Target, the F5/8 type C domain of mouse lactadherin: CSEPLGLKNNTIPDSQMSASSSYKTWNLRAFGWYPHLGRLDNQGKINAWTAQSNSAKEWLQVDLGTQRQVTGIITQGARDFGHIQYVASYKVAHSDDGVQWTVYEEQGSSKVFQGNLDNNSHKKNIFEKPFMARYVRVLPVSWHNRITLRLELLGC

Starting design, a 69-residue minibinder: SEEEDIEIFREFLRKLDAGELTEEEIIERFKEFLEKGFSLETLLKIVYEEQGFGNPEEIEALLKYLENQ

Modelled complex:
């Protein structure tokens, strides 16, 4: 199965999206790139999640509400006015309790997925080994300008 | 004087670009410029004429937001 799990259509509520940090342009709350904005095809001037810093310690988390089969992920970057920003590669981690995390692996090692190459195109990645999890984290590995994401999870 | 106030606005833009201002400071300082009689149009003219203060389109969006506060 590869049905959208509910980020784009708001079936997953804003309260179930969280992140390690959120960038606020000029430290203004109204200009915050909060995790709940990180939904695929979200529109607007501030329409994505952006991490506070450019660090591999940053993450974006989705709580699916219950254990779901996750089969894929679609990512997008964004534009902060004239500045194109996106995650160019990332790992995925998953959890059943939000405390103990498993980094997704293929062939015995952590899988680094190719991400985006521009601010707006979709990049779909399929998990060779679908997993069951309630919580999913995207762990940026490389990026252009800022760590910025819009995403959808696929599964059933 | 007007020239002194314009220099104060340039300093505001520099601090804004450097991330040195809190939300409250940004709002308060913008309000002070309006109270001194500066129109949004005048401030935007300065923003687009100056270099080294970041992206003028971003600053324009900020100033328009602040005017509605």
């Amino acid at each position: 199965c590869s049905e959208p799990l509910g980020l784009k259509n708001n079936t997953i509520p804003d309260s179930q999206m969280s992140a390690s940090s959120s960038y606020k342009t000029w430290n203004l709350r109204a200009f915050g790139w909060y995790p709940h904005l990180g939904r695929l095809d979200n529109q607007g001037k501030i329409n994505a999640w952006t991490a506070q810093s450019n660090s591999a310690k940053e993450w974006l988390q989705v709580d699916l509400g219950t254990q779901r089969q996750v089969t894929g992920i679609i990512t997008q970057g964004a534009r902060d006015f004239g500045h194109i920003q996106y995650v160019a590669s990332y790992k995925v981690a998953h959890s059943d309790d939000g405390v103990q995390w498993t980094v997704y692996e293929e062939q015995g090692s952590s899988k680094v997925f190719q991400g985006n190459l521009d601010n707006n195109s979709h990049k779909k990645n399929i998990f060779e080994k679908p997993f069951m999890a309630r919580y999913v984290r995207v762990l940026p590995v490389s990026w252009h300008n800022r760590i910025t994401l819009r995403l959808e999870l696929l599964g059933c | 004087s007007e020239e002194e106030d314009i220099e104060i606005f340039r300093e505001f833009l520099r601090k804004l670009d450097a991330g040195e201002l809190t939300e409250e400071e940004i709002i308060e300082r913008f309000k002070e410029f309006l109270e001194k009689g500066f129109s949004l149009e005048t401030l935007l003219k300065i923003v687009y004429e100056e270099q080294g203060f970041g992206n003028p389109e971003e600053i324009e969006a900020l100033l328009k937001y602040l005017e509605n506060q």

The site lay mostly on the target's loops. It offered hydrophobic side chains (Trp26, Leu28, Ala30, Phe31 and Phe81) among polar and charged ones, including Asn27, Arg29, Lys45, Asp80 and His83. The helical binder met it with helix 4 and parts of helices 1 and 2. All structures and binding effects described here were computed, not measured.

The first step changed binder leucine 16 to glutamate and glutamate 58 to tyrosine. Both old residues rested on target Trp26, and Glu58 also touched target Phe81, hydrogen-bonded to His83 and sat near Asp80. The pair was predicted to weaken binding greatly, and the starting design remained the incumbent, the best so far. No reliable pose emerged. A charge beside the tryptophan or a bulky ring at position 58 could have been responsible.

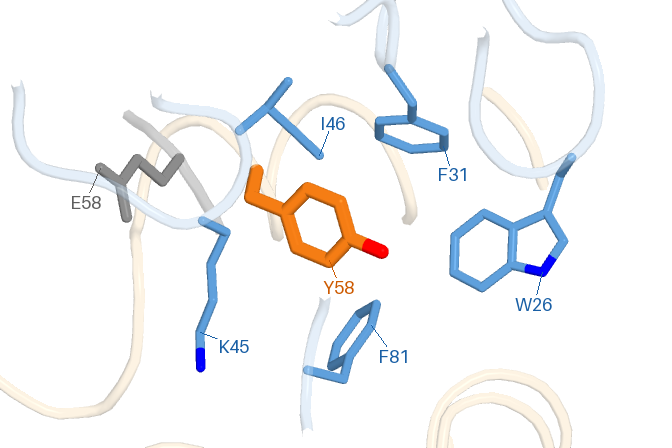
Glutamate 58 to tyrosine, with the old binder laid onto the new pose, the old side chain gray, the new one orange, and target Trp26, Phe31, Lys45, Ile46 and Phe81 blue. In every panel, a dashed line is a polar contact in that particular model; the text goes by what most predictions agree on, which may be fewer bonds.

The second step changed binder glutamate 23 to asparagine and alanine 61 to methionine. Glu23, on helix 2, touched target Leu28 and formed a salt bridge with Arg29, while Ala61, on helix 4, lay against target Phe81. Computed binding went down sharply, and both mutations were dropped. The binder could not be placed with confidence, so there were no contacts to show whether the lost charge, the added bulk or their combination mattered.

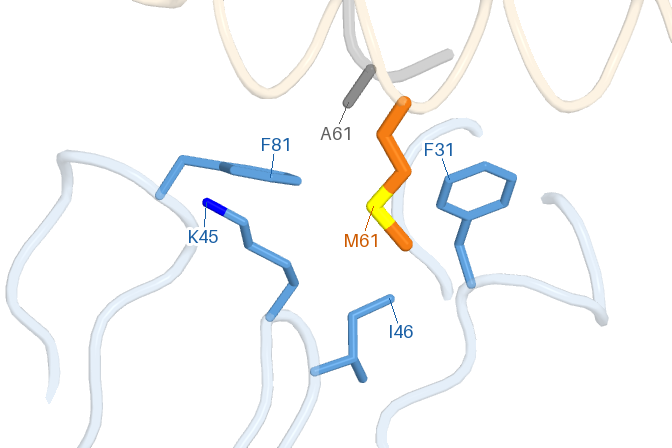
Alanine 61 to methionine, with target Phe31, Lys45, Ile46 and Phe81.

Next came binder arginine 29 to threonine, on helix 2, and valine 47 to alanine, on helix 3. Neither old residue had a consistent contact with the target. The predicted effect was neutral, and the incumbent stayed. The new side chains were no more engaged, which probably explains the indifference, although contacts appeared elsewhere, including a salt bridge from binder Glu57 to target Arg79.

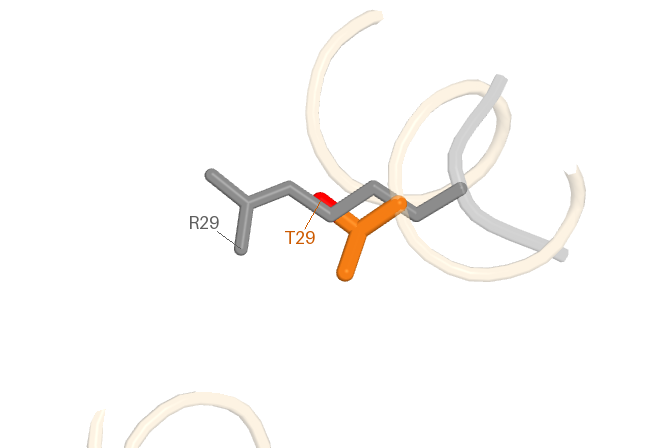
Binder arginine 29 to threonine, with no target residue near enough to draw.

The fourth step changed binder isoleucine 59 to tryptophan, at a helix 4 position that only grazed target Trp26. The mutation was predicted to be harmless but no improvement, and was not kept. The large ring also made only marginal contact with Trp26, while binder Ala61 traded target Phe81 for Lys45. Extra size apparently bought no useful packing.

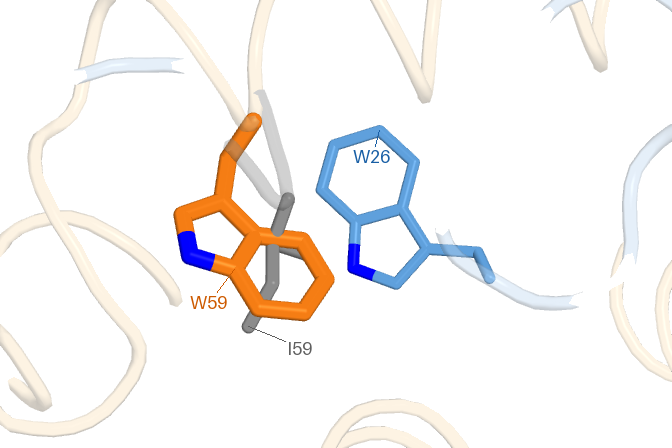
Isoleucine 59 to tryptophan, with target Trp26.

The fifth step changed the same lightly touching residue, isoleucine 59, to leucine. This was favored by the calculation and became the incumbent. Leu59 itself still only brushed target Trp26, but helix 2 gained packing: binder Glu23 on target Arg29, binder Ile27 on target Leu28, and binder Phe30 on target Trp26. Leucine branches farther from the backbone than isoleucine and suits helices better, so it may have helped the bundle settle against the loops.

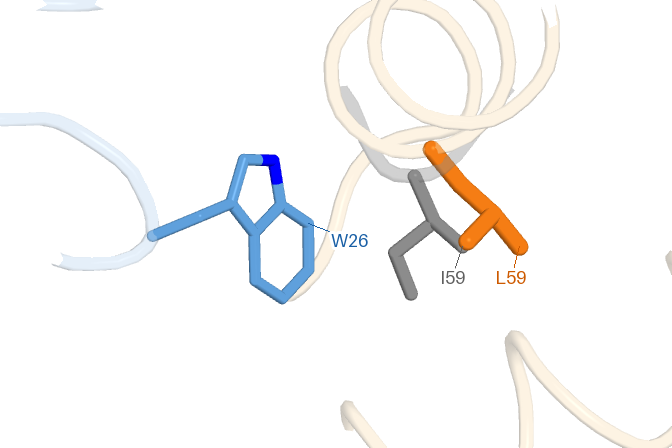
Isoleucine 59 to leucine, with target Trp26.

On that background, the sixth step changed binder aspartate 5 to asparagine and alanine 61 to methionine. Asp5, on helix 1, had no lasting target contact, and Ala61 now touched target Phe31 and Phe81. Computed binding hardly moved, and neither mutation was retained. Asn5 stayed out of the interface, while Met61 lay against target Phe31, Lys45 and Ile46, leaving Phe81. Binder Gln51 and Phe53 gained contacts as Glu23, Asn55 and Glu58 lost some, suggesting a rearrangement with no net benefit.

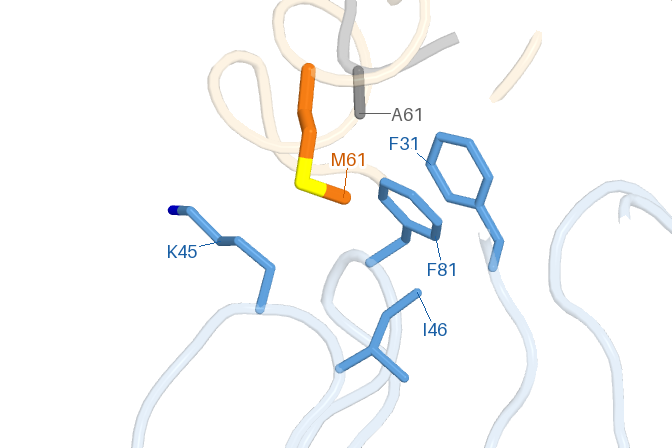
Alanine 61 to methionine, shown with target Phe31, Lys45, Ile46 and Phe81.

The seventh step changed binder glutamate 23 to asparagine and glutamine 51 to arginine. Glu23 touched target Leu28 and Arg29, holding the latter by a salt bridge and a hydrogen bond to its backbone. Gln51, on helix 3, had no regular partner on the target. The pair was predicted to strengthen binding greatly and was carried forward.

Asn23 kept the backbone hydrogen bond and the packing on target Arg29, and neighboring binder Glu24 took over the salt bridge. Arg51 lay against target Trp26, and binder Leu16 gained packing and a backbone hydrogen bond with target Asn27. Arginine's long chain and flat cationic end suit an aromatic ring, a plausible source of the gain, but neither mutation was tested alone. Asn23 had also appeared in the strongly disfavored second step, a reminder that a pair's result says little about either member.

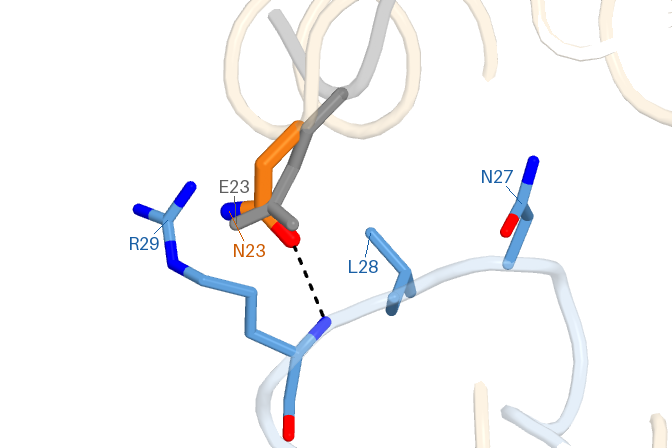
Glutamate 23 to asparagine, with target Asn27, Leu28 and Arg29.

The eighth step changed binder phenylalanine 53 to tryptophan and leucine 59 back to isoleucine. Phe53, in a loop, skimmed target Tyr23 and Arg146, and Leu59 by now sat against target Trp26. The predicted effect was strongly negative, so the incumbent stood. No dependable pose was found. The reversal may have undone leucine's earlier benefit, but isoleucine had been compatible with the starting pose, so the larger loop residue may also have contributed.

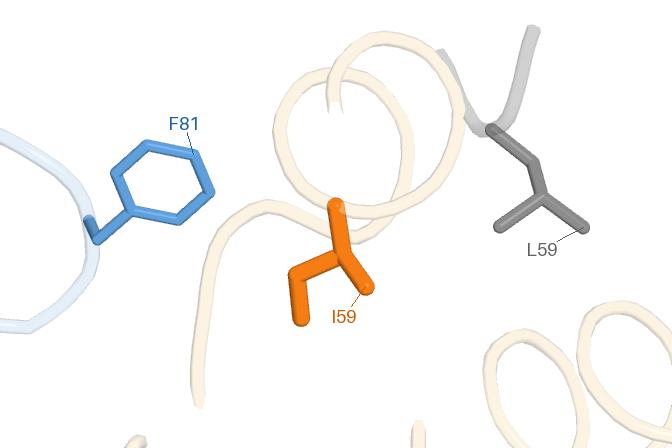
Leucine 59 to isoleucine, with the old binder laid onto the new pose and target Phe81 drawn.

The ninth step changed binder phenylalanine 30 to leucine and leucine 59 to valine. Both old side chains pressed on target Trp26. The calculation strongly disfavored the pair, which was discarded. The binder's placement was too uncertain to read contacts from. Shrinking both residues plausibly loosened the packing around the tryptophan, or within the binder itself.

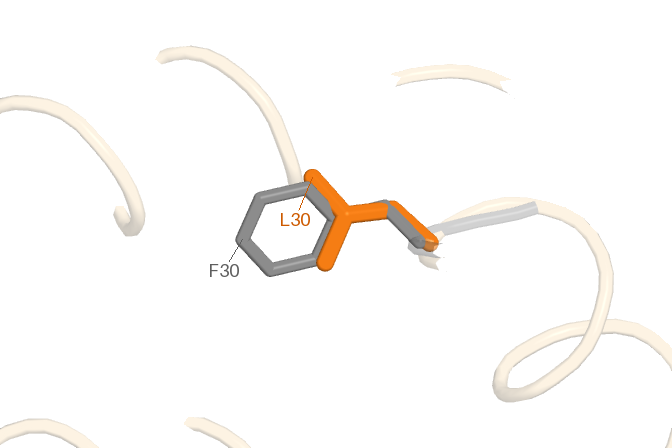
Phenylalanine 30 to leucine, with the old binder laid onto the new pose and no target residue near enough to draw.

The tenth step changed phenylalanine 53 to tyrosine and asparagine 55 to serine, both in the binder loop before helix 4. Phe53 lay just within reach of target Tyr23 and Arg146. Asn55 hydrogen-bonded to the backbone of target Phe81 and both touched and hydrogen-bonded to His83. Computed binding went up, giving a new incumbent. Tyr53 remained peripheral, Ser55 kept only the bond to Phe81, and binder Glu57 lost a hydrogen bond to the backbone of target Gly82. These contacts did not explain the gain.

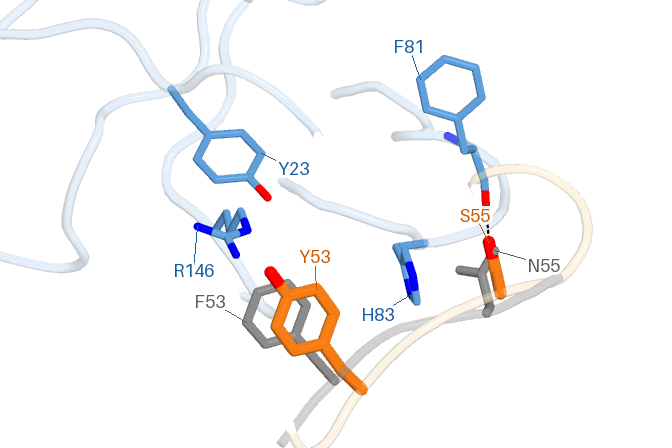
Asparagine 55 to serine and phenylalanine 53 to tyrosine, with target Tyr23, Phe81, His83 and Arg146.

The eleventh step changed binder lysine 64 to tryptophan, on helix 4, where the lysine sat near the like charge of target Lys45. The mutation was predicted to be harmful and was rejected. Trp64 found no stable contact. Binder Glu57 regained its bond to target Gly82, but binder Glu58 and Tyr65 lost packing on target Thr25 and Leu28, respectively. Any relief of repulsion was perhaps outweighed by poorer seating of the helix.

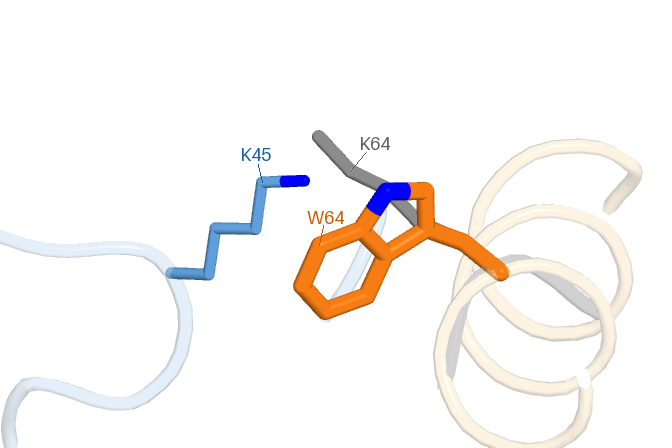
Lysine 64 to tryptophan, with target Lys45.

Then came binder glutamate 57 to aspartate, shortening a helix 4 residue that leaned on target Phe81. Predicted binding was essentially unchanged, and the incumbent was kept. Asp57 still touched Phe81, which suggests that the extra length was unnecessary. A new hydrogen bond from binder Tyr53 to target Tyr23 brought no evident advantage.

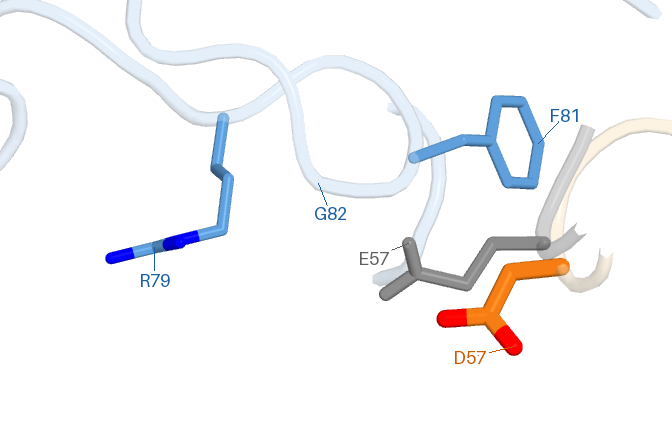
Glutamate 57 to aspartate, with target Arg79, Phe81 and Gly82.

The thirteenth step changed binder asparagine 23 to glutamine. The asparagine touched target Arg29 and hydrogen-bonded to its backbone. The calculation showed no real preference, so Asn23 stayed. The longer amide kept those contacts and also reached target Leu28 and the backbone of Asn27. However, binder Glu24 lost its salt bridge and binder Ile27 lost its packing on target Leu28, so gains and losses may have cancelled.

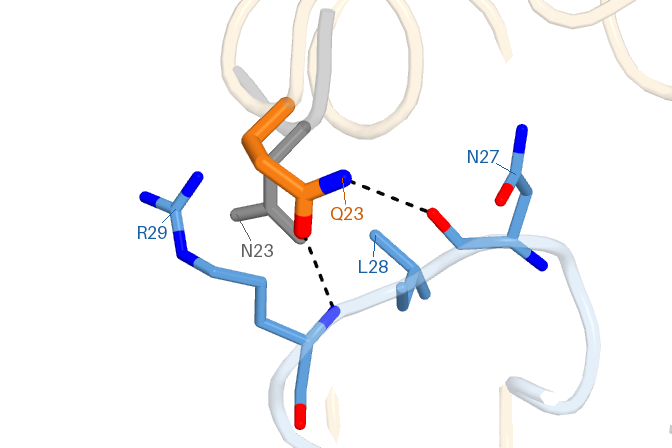
Asparagine 23 to glutamine, with target Asn27, Leu28 and Arg29.

The fourteenth step changed binder leucine 16 to isoleucine and alanine 61 to methionine. Leu16 touched target Trp26 and Asn27, with a backbone hydrogen bond to the latter, and Ala61 touched target Phe31 and Phe81. The predicted effect was negative, and both were dropped. Ile16 lost the packing on Asn27, while Met61 added target Lys45. Despite some new contacts elsewhere, binder Ser55 lost its bond to target Phe81, and target Trp26 lost both its hydrogen bond with binder Glu58 and its contact with binder Leu59. Those losses may explain the decline, though neither mutation could be blamed alone.

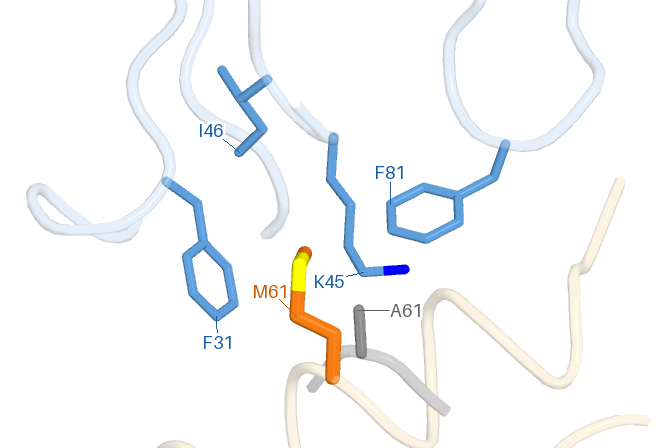
Alanine 61 to methionine, alongside target Phe31, Lys45, Ile46 and Phe81.

The best design was the incumbent from the tenth step, carrying Asn23, Arg51, Tyr53, Ser55 and Leu59, and it was predicted to bind far better than the start: SEEEDIEIFREFLRKLDAGELTNEEIIERFKEFLEKGFSLETLLKIVYEERGYGSPEELEALLKYLENQ

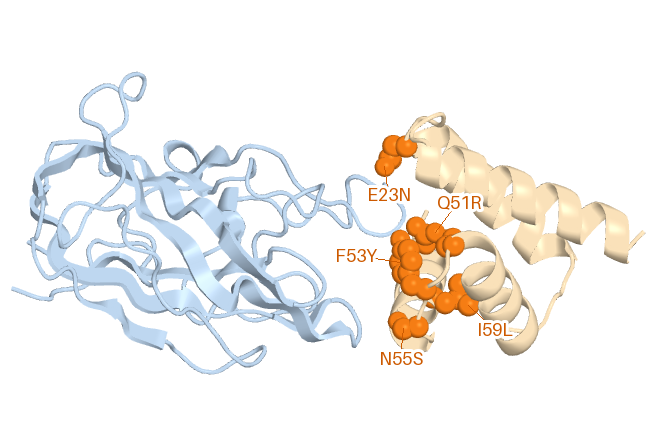
The final complex, with the target pale blue, the binder pale orange and the side chains that differ from the start as orange spheres.

The predictions favored a binder that surrounded target Trp26 with hydrophobic side chains, here Leu16, Phe30, Val47, Leu59 and Leu62, with Arg51 alongside. Leucine at 59 was the only improvement isolated by a single mutation. Binder Ile26, Ile27 and Tyr65 covered target Leu28, while target Arg29 was met by an amide at binder position 23 for its backbone and an acid at 24 for its charge. Around target Phe81, the favored design used Ser55 as a small hydrogen-bonding residue, either acid at 57, Glu58 reaching across to target Trp26, and a compact Ala61.

The calculations gave no reward for extra bulk at binder position 59, or for any variant with methionine at 61, and they disfavored tryptophan at 64. On the less certain evidence of paired mutations, they also argued against a charge at 16 with tyrosine at 58, tryptophan at 53 with isoleucine at 59, and shrinking positions 30 and 59 together.